User: The target is the tRNA threonylcarbamoyladenosine biosynthesis protein TsaE from a Chlamydiota bacterium.

Target sequence: MITSSPSETQREGMRLARTLLPGSLVALFGDLGAGKTTLVKGIITELTSLSMDEIPSPTFTYLHTYEATPPIFHFDLYRLQNASDFTQMGFLDYFSEGGICLIEWPERIASILPKNTLTVTLSHLENGRRKIDVCES

Starting minibinder sequence: MLEEDEKLELYGIIQITKKGVRIIRPNVLYKKGGKEQLFSKRYVSKNLDEEKVKEIAEKFFNKVYEIVKR

Advisor: Every structure and binding effect discussed here is a computed prediction, with no measurement behind it.

User: Are the binder mutations Q15→D, Q37→E and I56→L predicted to improve binding, or are they a liability?

Advisor: They improve predicted binding, and all three are kept. On the binder's first strand, which pairs with a target strand, Q15 only grazes target T65, whereas D15 hydrogen-bonds to it. Binder I16 also gains contact with target H64, and binder V53 with target F60. Positions 37 and 56 make no lasting contact before or after, so D15 is the likeliest contributor, though it is not tested alone.

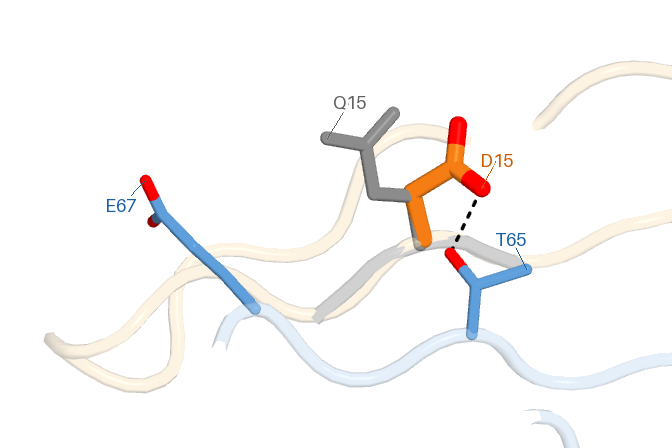
Q15→D beside target T65 and E67, with the old side chain in gray, the new one in orange and target residues in blue. Throughout, dashed lines are the polar contacts of just the one model drawn; the text follows the consensus of the predictions, so the two can differ.

User: In the model, does E50→P tighten or loosen the complex?

Advisor: Neither; the modelled complex is about as tight, and E50 stays. This helix residue rests against target T59, which proline hardly reaches. Binder L10 picks up contact with target F60, perhaps offsetting the loss.

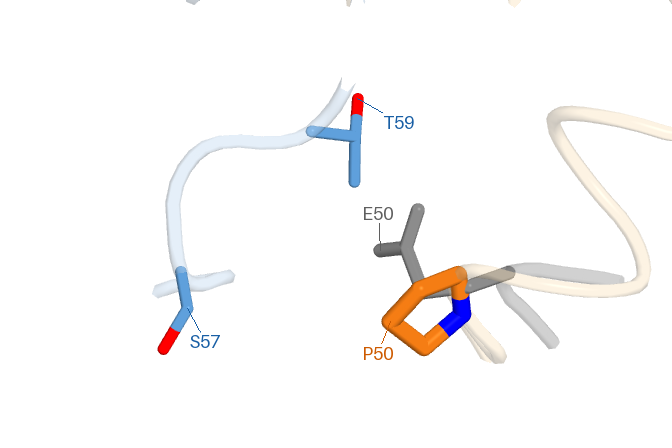
E50→P near target S57 and T59.

User: With R25→Q, L29→I and E36→R, would you expect a stronger or weaker binder?

Advisor: Much weaker, by prediction, so none is kept. On the binder's second and third strands, L29 and E36 lie against target Q88, while R25 brushes target Y94. The mutant has no reliable placement on the target. Disturbed packing around that helical patch is plausible, but no single mutation can be blamed.

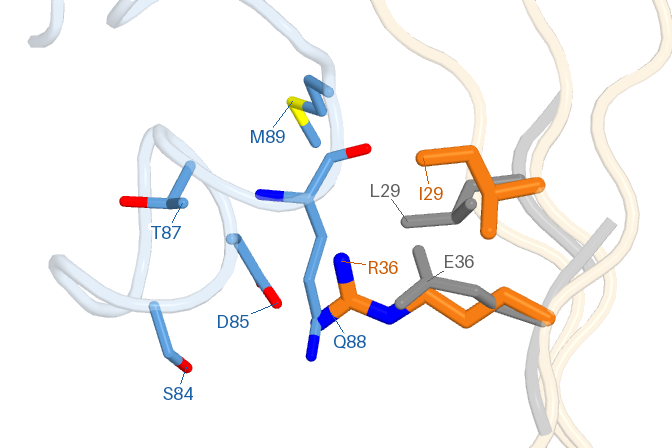
E36→R and L29→I overlaid on the earlier design's pose, near target D85, Q88 and M89.

User: Give a predicted verdict on E36→H: tighter, looser or the same?

Advisor: Tighter in the model, and H36 is carried forward. Histidine sits against target Q88, as glutamate does. Binder K31 loses its hydrogen bond to that residue, but binder L29 and L38 both gain contact with target M89. The benefit may come from this fuller nonpolar packing around the methionine.

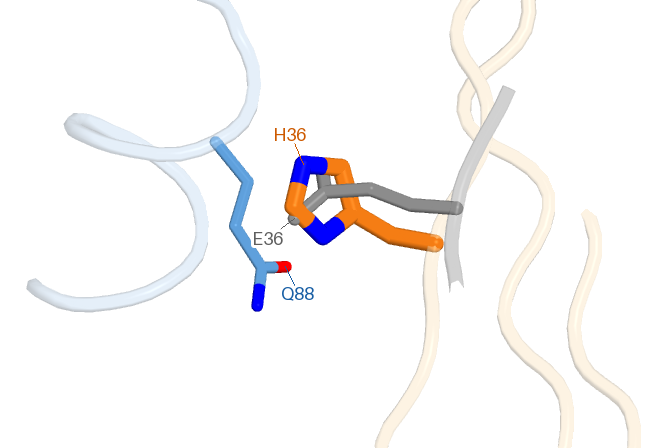
E36→H beside target Q88.

User: Do D15→E and K18→E raise, lower or preserve predicted binding?

Advisor: They lower predicted binding and are discarded. The longer E15 loses the hydrogen bond that D15 makes to target T65. In the binder's following loop, E18 keeps the backbone bond to target E67 and adds one to target S49, but brings a negative charge close to that glutamate. Either the lost bond or the repulsion could be responsible.

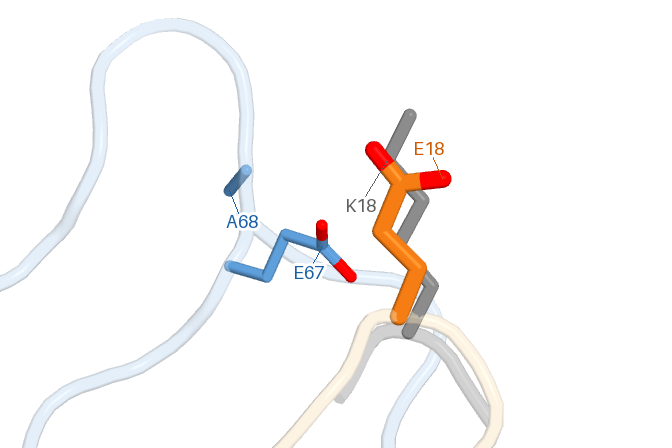
K18→E near target E67 and A68.

User: How does a mutant with E9→D and K19→E stack up against the best design so far?

Advisor: Roughly level in predicted binding, so neither is adopted. On the first strand, D9 gives up the hydrogen bond from E9 to target Y62 and remains near the like-charged target D85. Loop residue K19 skims target L50 and E54, while E19 lies near target E67, another like charge. These apparent drawbacks have little net effect.

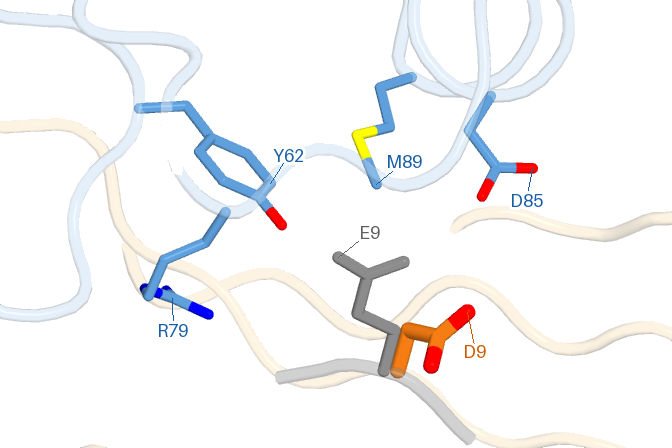
E9→D among target Y62, R79, D85 and M89.

User: Is E50→D an improvement in the predictions, or a liability?

Advisor: A severe predicted liability, so E50 remains. Glutamate leans on target T59, while with aspartate the model cannot settle on a bound arrangement. The charge is the same, and proline is tolerated here despite hardly touching that threonine, so the contacts do not explain this result.

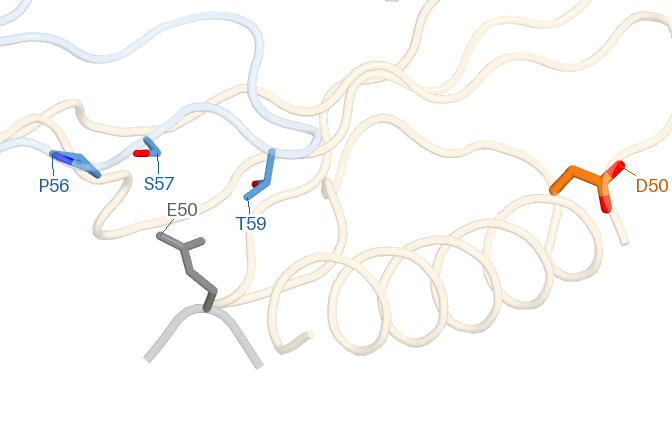
E50→D overlaid on the earlier design's pose, near target P56, S57 and T59.

User: Do K7→P, E9→H, Y11→T and H36→Y tighten or loosen the modelled complex?

Advisor: They greatly loosen the modelled complex, leaving no dependable pose, and are dropped. Binder Y11 nestles among target Y62, M89 and F91, a space threonine is probably too small to fill. Binder K7 has no steady contact, but proline there could distort the first strand. The contacts of binder E9 with target Y62 and binder H36 with target Q88 are also at stake, so the cause is unresolved.

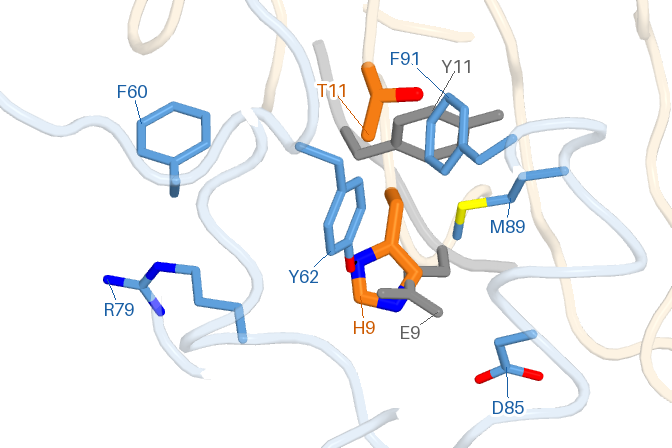
Y11→T and E9→H near target Y62, D85, M89 and F91.

User: Would E9→D with I14→L make a stronger or weaker binder in the model?

Advisor: Neither; predicted binding is comparable, and the best design so far stands. D9 again lacks the hydrogen bond to target Y62. Binder L14 preserves the backbone bonds to target L63 and T65 and the packing on target H64, while trading target T61 for P56. A similar hydrophobic side chain seems acceptable here.

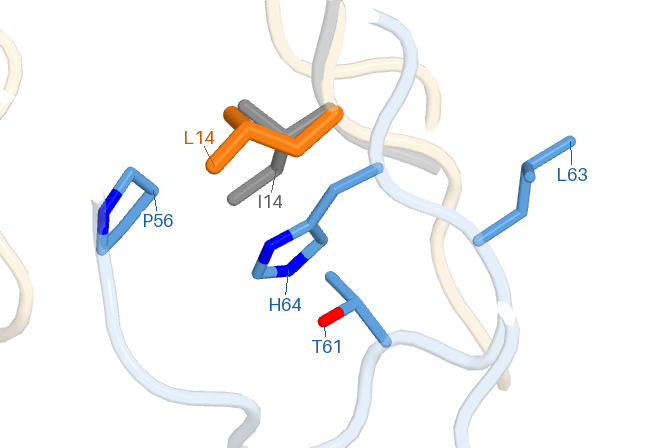
I14→L among target P56, T61, L63 and H64.

User: What is the computed verdict on Y11→F with A57→L: tighter, looser or the same?

Advisor: Tighter, as computed, and both are retained. Binder F11 contacts the same target Y62, M89 and F91 as the tyrosine, and shedding the hydroxyl may suit these largely nonpolar neighbors. In the binder's helix, L57 touches target F60 less than A57 does, and V53 loses its contact there. The contacts offer no clear explanation, and neither mutation is tested separately.

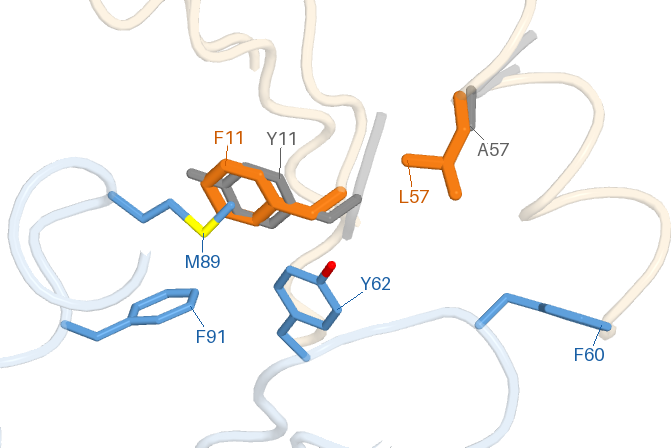
Y11→F and A57→L with target F60, Y62, M89 and F91.

User: Are F11→L, R22→K, L29→I and L38→I expected to raise, lower or preserve binding?

Advisor: They sharply lower expected binding, and none is kept. Binder L11 no longer reaches target F91, binder I29 loses target Q88, and binder I38 only brushes target M89. Binder K22 lies on target P56 just as the arginine does. Despite some new contacts elsewhere, thinner packing on the target's helical patch probably accounts for the decline.

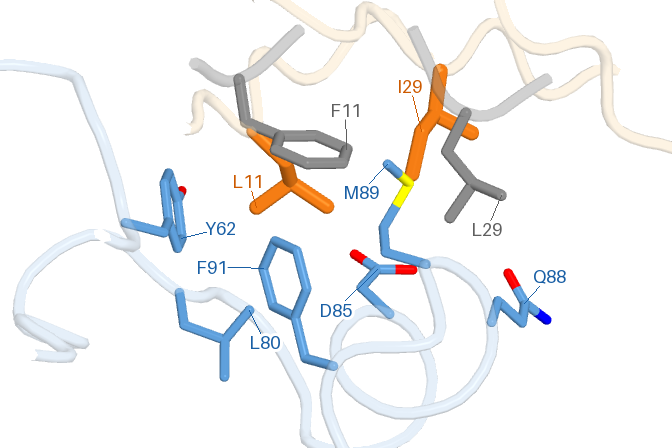
F11→L and L29→I near target Y62, Q88, M89 and F91.

User: Where does a mutant with E9→I, K19→D, R22→V and L48→E stand against the best design so far?

Advisor: Ahead of it in predicted binding, so all four go forward. Binder I9 removes a negative charge near target D85 and packs against target M89, an appealing explanation, though the credit cannot be separated. Binder V22 maintains contact with target P56, binder E48 grazes it, and binder D19 has no steady partner. Along the first strand, L10 gains packing on target F60, G12 gains a backbone bond to it, and I14 takes over contact with target P56 from I16.

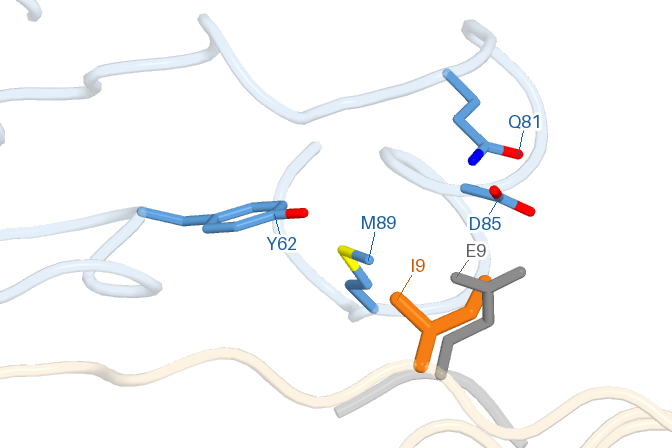
E9→I among target Y62, Q81, D85 and M89.

User: Do D15→Y and T17→W improve modelled binding, or are they a liability?

Advisor: They are a major liability in the model and are rejected. Binder D15 hydrogen-bonds to target T65, and binder T17 lightly touches target L50 and E67. With both replaced, no trustworthy pose emerges. Two bulky rings may crowd the paired strands, besides removing the aspartate's bond.

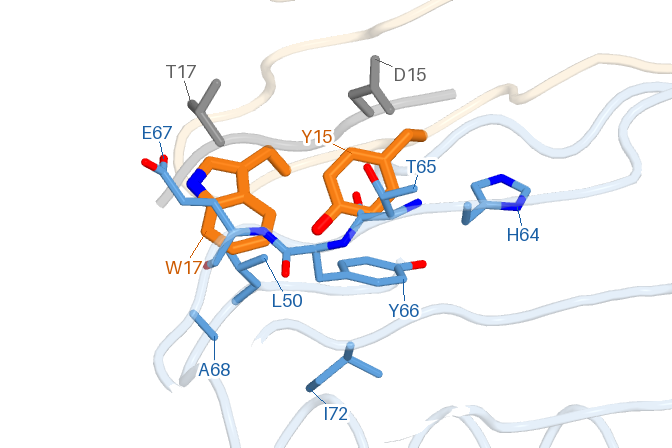
T17→W and D15→Y overlaid on the earlier design's pose, near target L50, T65, Y66 and E67.

User: Are L10→R, F11→L, I16→M and R25→F predicted to tighten or loosen the complex?

Advisor: They loosen the predicted complex drastically, leaving its arrangement uncertain, and are set aside. Three hydrophobic contacts on the binder's first strand change at once: L10 on target F60, F11 on target Y62, M89 and F91, and I16 on target I55, H64 and Y66. Any of these could matter, probably more than the faint contact between binder R25 and target Y94.

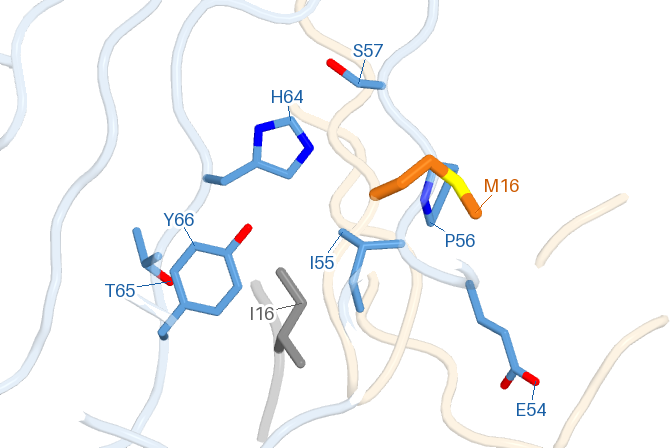
I16→M overlaid on the earlier design's pose, near target I55, H64 and Y66.

User: If I14→Q and E50→L were made, would you predict a stronger or weaker binder?

Advisor: A far weaker one is predicted, with no convincing pose, so neither is kept. Binder I14 covers target P56, T61 and H64, where polar glutamine may fit less well than isoleucine or leucine. Binder E50 now lies along target P56, S57 and P58 and hydrogen-bonds to the serine's backbone, which a leucine side chain cannot do. Either change might be the cause.

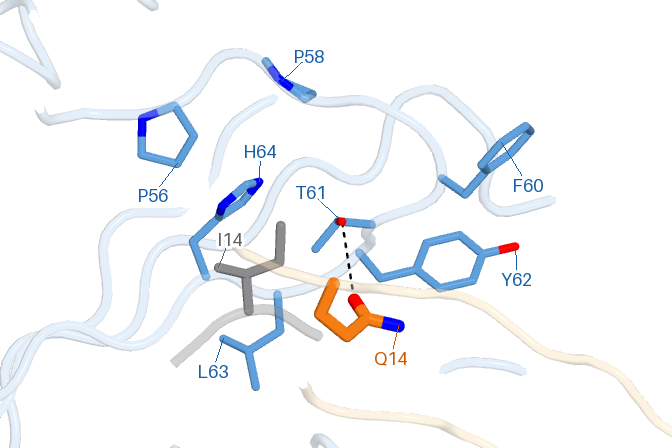
I14→Q near target P56, T61, L63 and H64.

User: Give the model's verdict on F11→A, L29→E, K31→N and L38→Q: tighter, looser or the same?

Advisor: Much looser in the model, with no credible placement, and all are discarded. Alanine removes the binder ring that meets target Y62, M89 and F91. Binder L29, which contacts target D85, Q88 and M89, becomes an acid, just as the salt bridge from binder K31 to target D85 is removed. Binder L38, on the fringe of this patch, turns polar. Lost packing and charge repulsion probably compound each other.

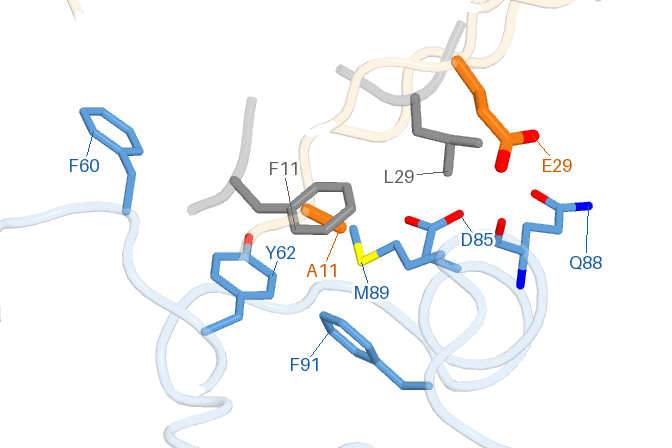
F11→A and L29→E overlaid on the earlier design's pose, near target Y62, D85, M89 and F91.

User: Does I16→L raise, lower or preserve computed binding?

Advisor: It lowers computed binding steeply, so I16 stays. Isoleucine packs against target I55, H64 and Y66, and its backbone bonds to target T65 and E67. Leucine holds no steady target contact, and binder L10, I14 and V22 lose contacts too. Since the two residues are isomers, shape is the likely issue: isoleucine branches next to the backbone, which favors strands and may fit this spot better.

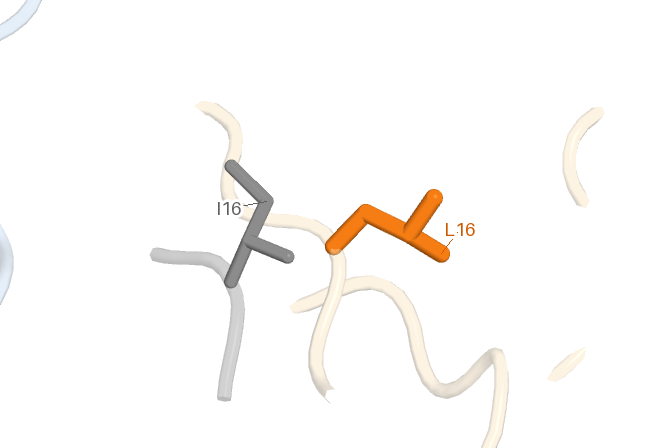
I16→L, with the earlier binder superimposed on the mutant's pose.

User: How does a mutant with L10→F, D15→P and E48→D compare with the best design so far?

Advisor: Far behind in predicted binding, without a reliable pose, so none is adopted. Proline at binder position 15 removes the hydrogen bond to target T65 and is likely to distort the pairing strand. The larger binder F10 may also fit poorly where leucine meets target F60. Binder E48 only skims target P56, making it a lesser suspect.

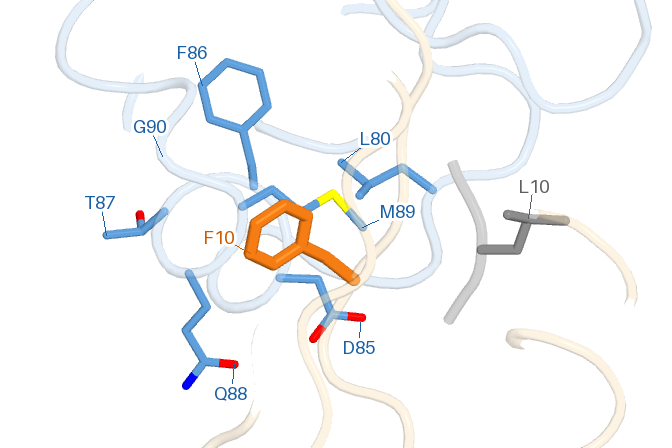
L10→F overlaid on the earlier design's pose, near target D85, Q88 and M89.

User: Which design comes out best overall?

Advisor: The one carrying E9→I, Y11→F, Q15→D, K19→D, R22→V, E36→H, Q37→E, L48→E, I56→L and A57→L. It is predicted to bind far better than the starting design, and its interface is modelled with confidence.

Final sequence: MLEEDEKLILFGIIDITKDGVVIIRPNVLYKKGGKHELFSKRYVSKNEDEEKVKELLEKFFNKVYEIVKR

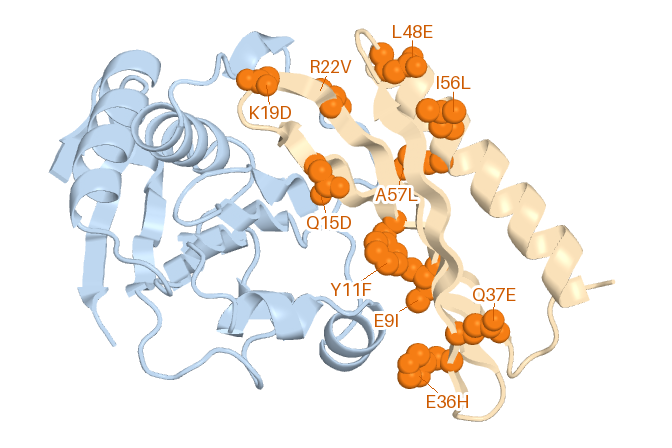
The whole final complex, with the target in pale blue, the binder in pale orange and the side chains that differ from the start as orange spheres.

User: What does this target want from a binder?

Advisor: The predictions favor a binder strand whose backbone pairs with target F60 to E67, through binder G12, I14, I16 and K18. Along it, they favor isoleucine at 16, isoleucine or leucine at 14, and aspartate at 15 to reach target T65. Binder L10 covers target F60, and binder I13 meets target L63 and F91.

On the target's helical patch, they favor an aromatic ring at binder position 11 and hydrophobic residues at 9 and 29 around target M89, with binder H36 against target Q88 and binder K31 paired with target D85. Binder E50 and V53 cover the target's loop from P56 to P58.

The clearest things to avoid are I16→L and E50→D, each very damaging to predicted binding on its own. Evidence from combined mutations also argues, less firmly, against shrinking the ring at 11, putting proline in the pairing strand, placing bulky rings at 15 and 17, turning the hydrophobic contacts polar, or making binder position 18 acidic beside target E67.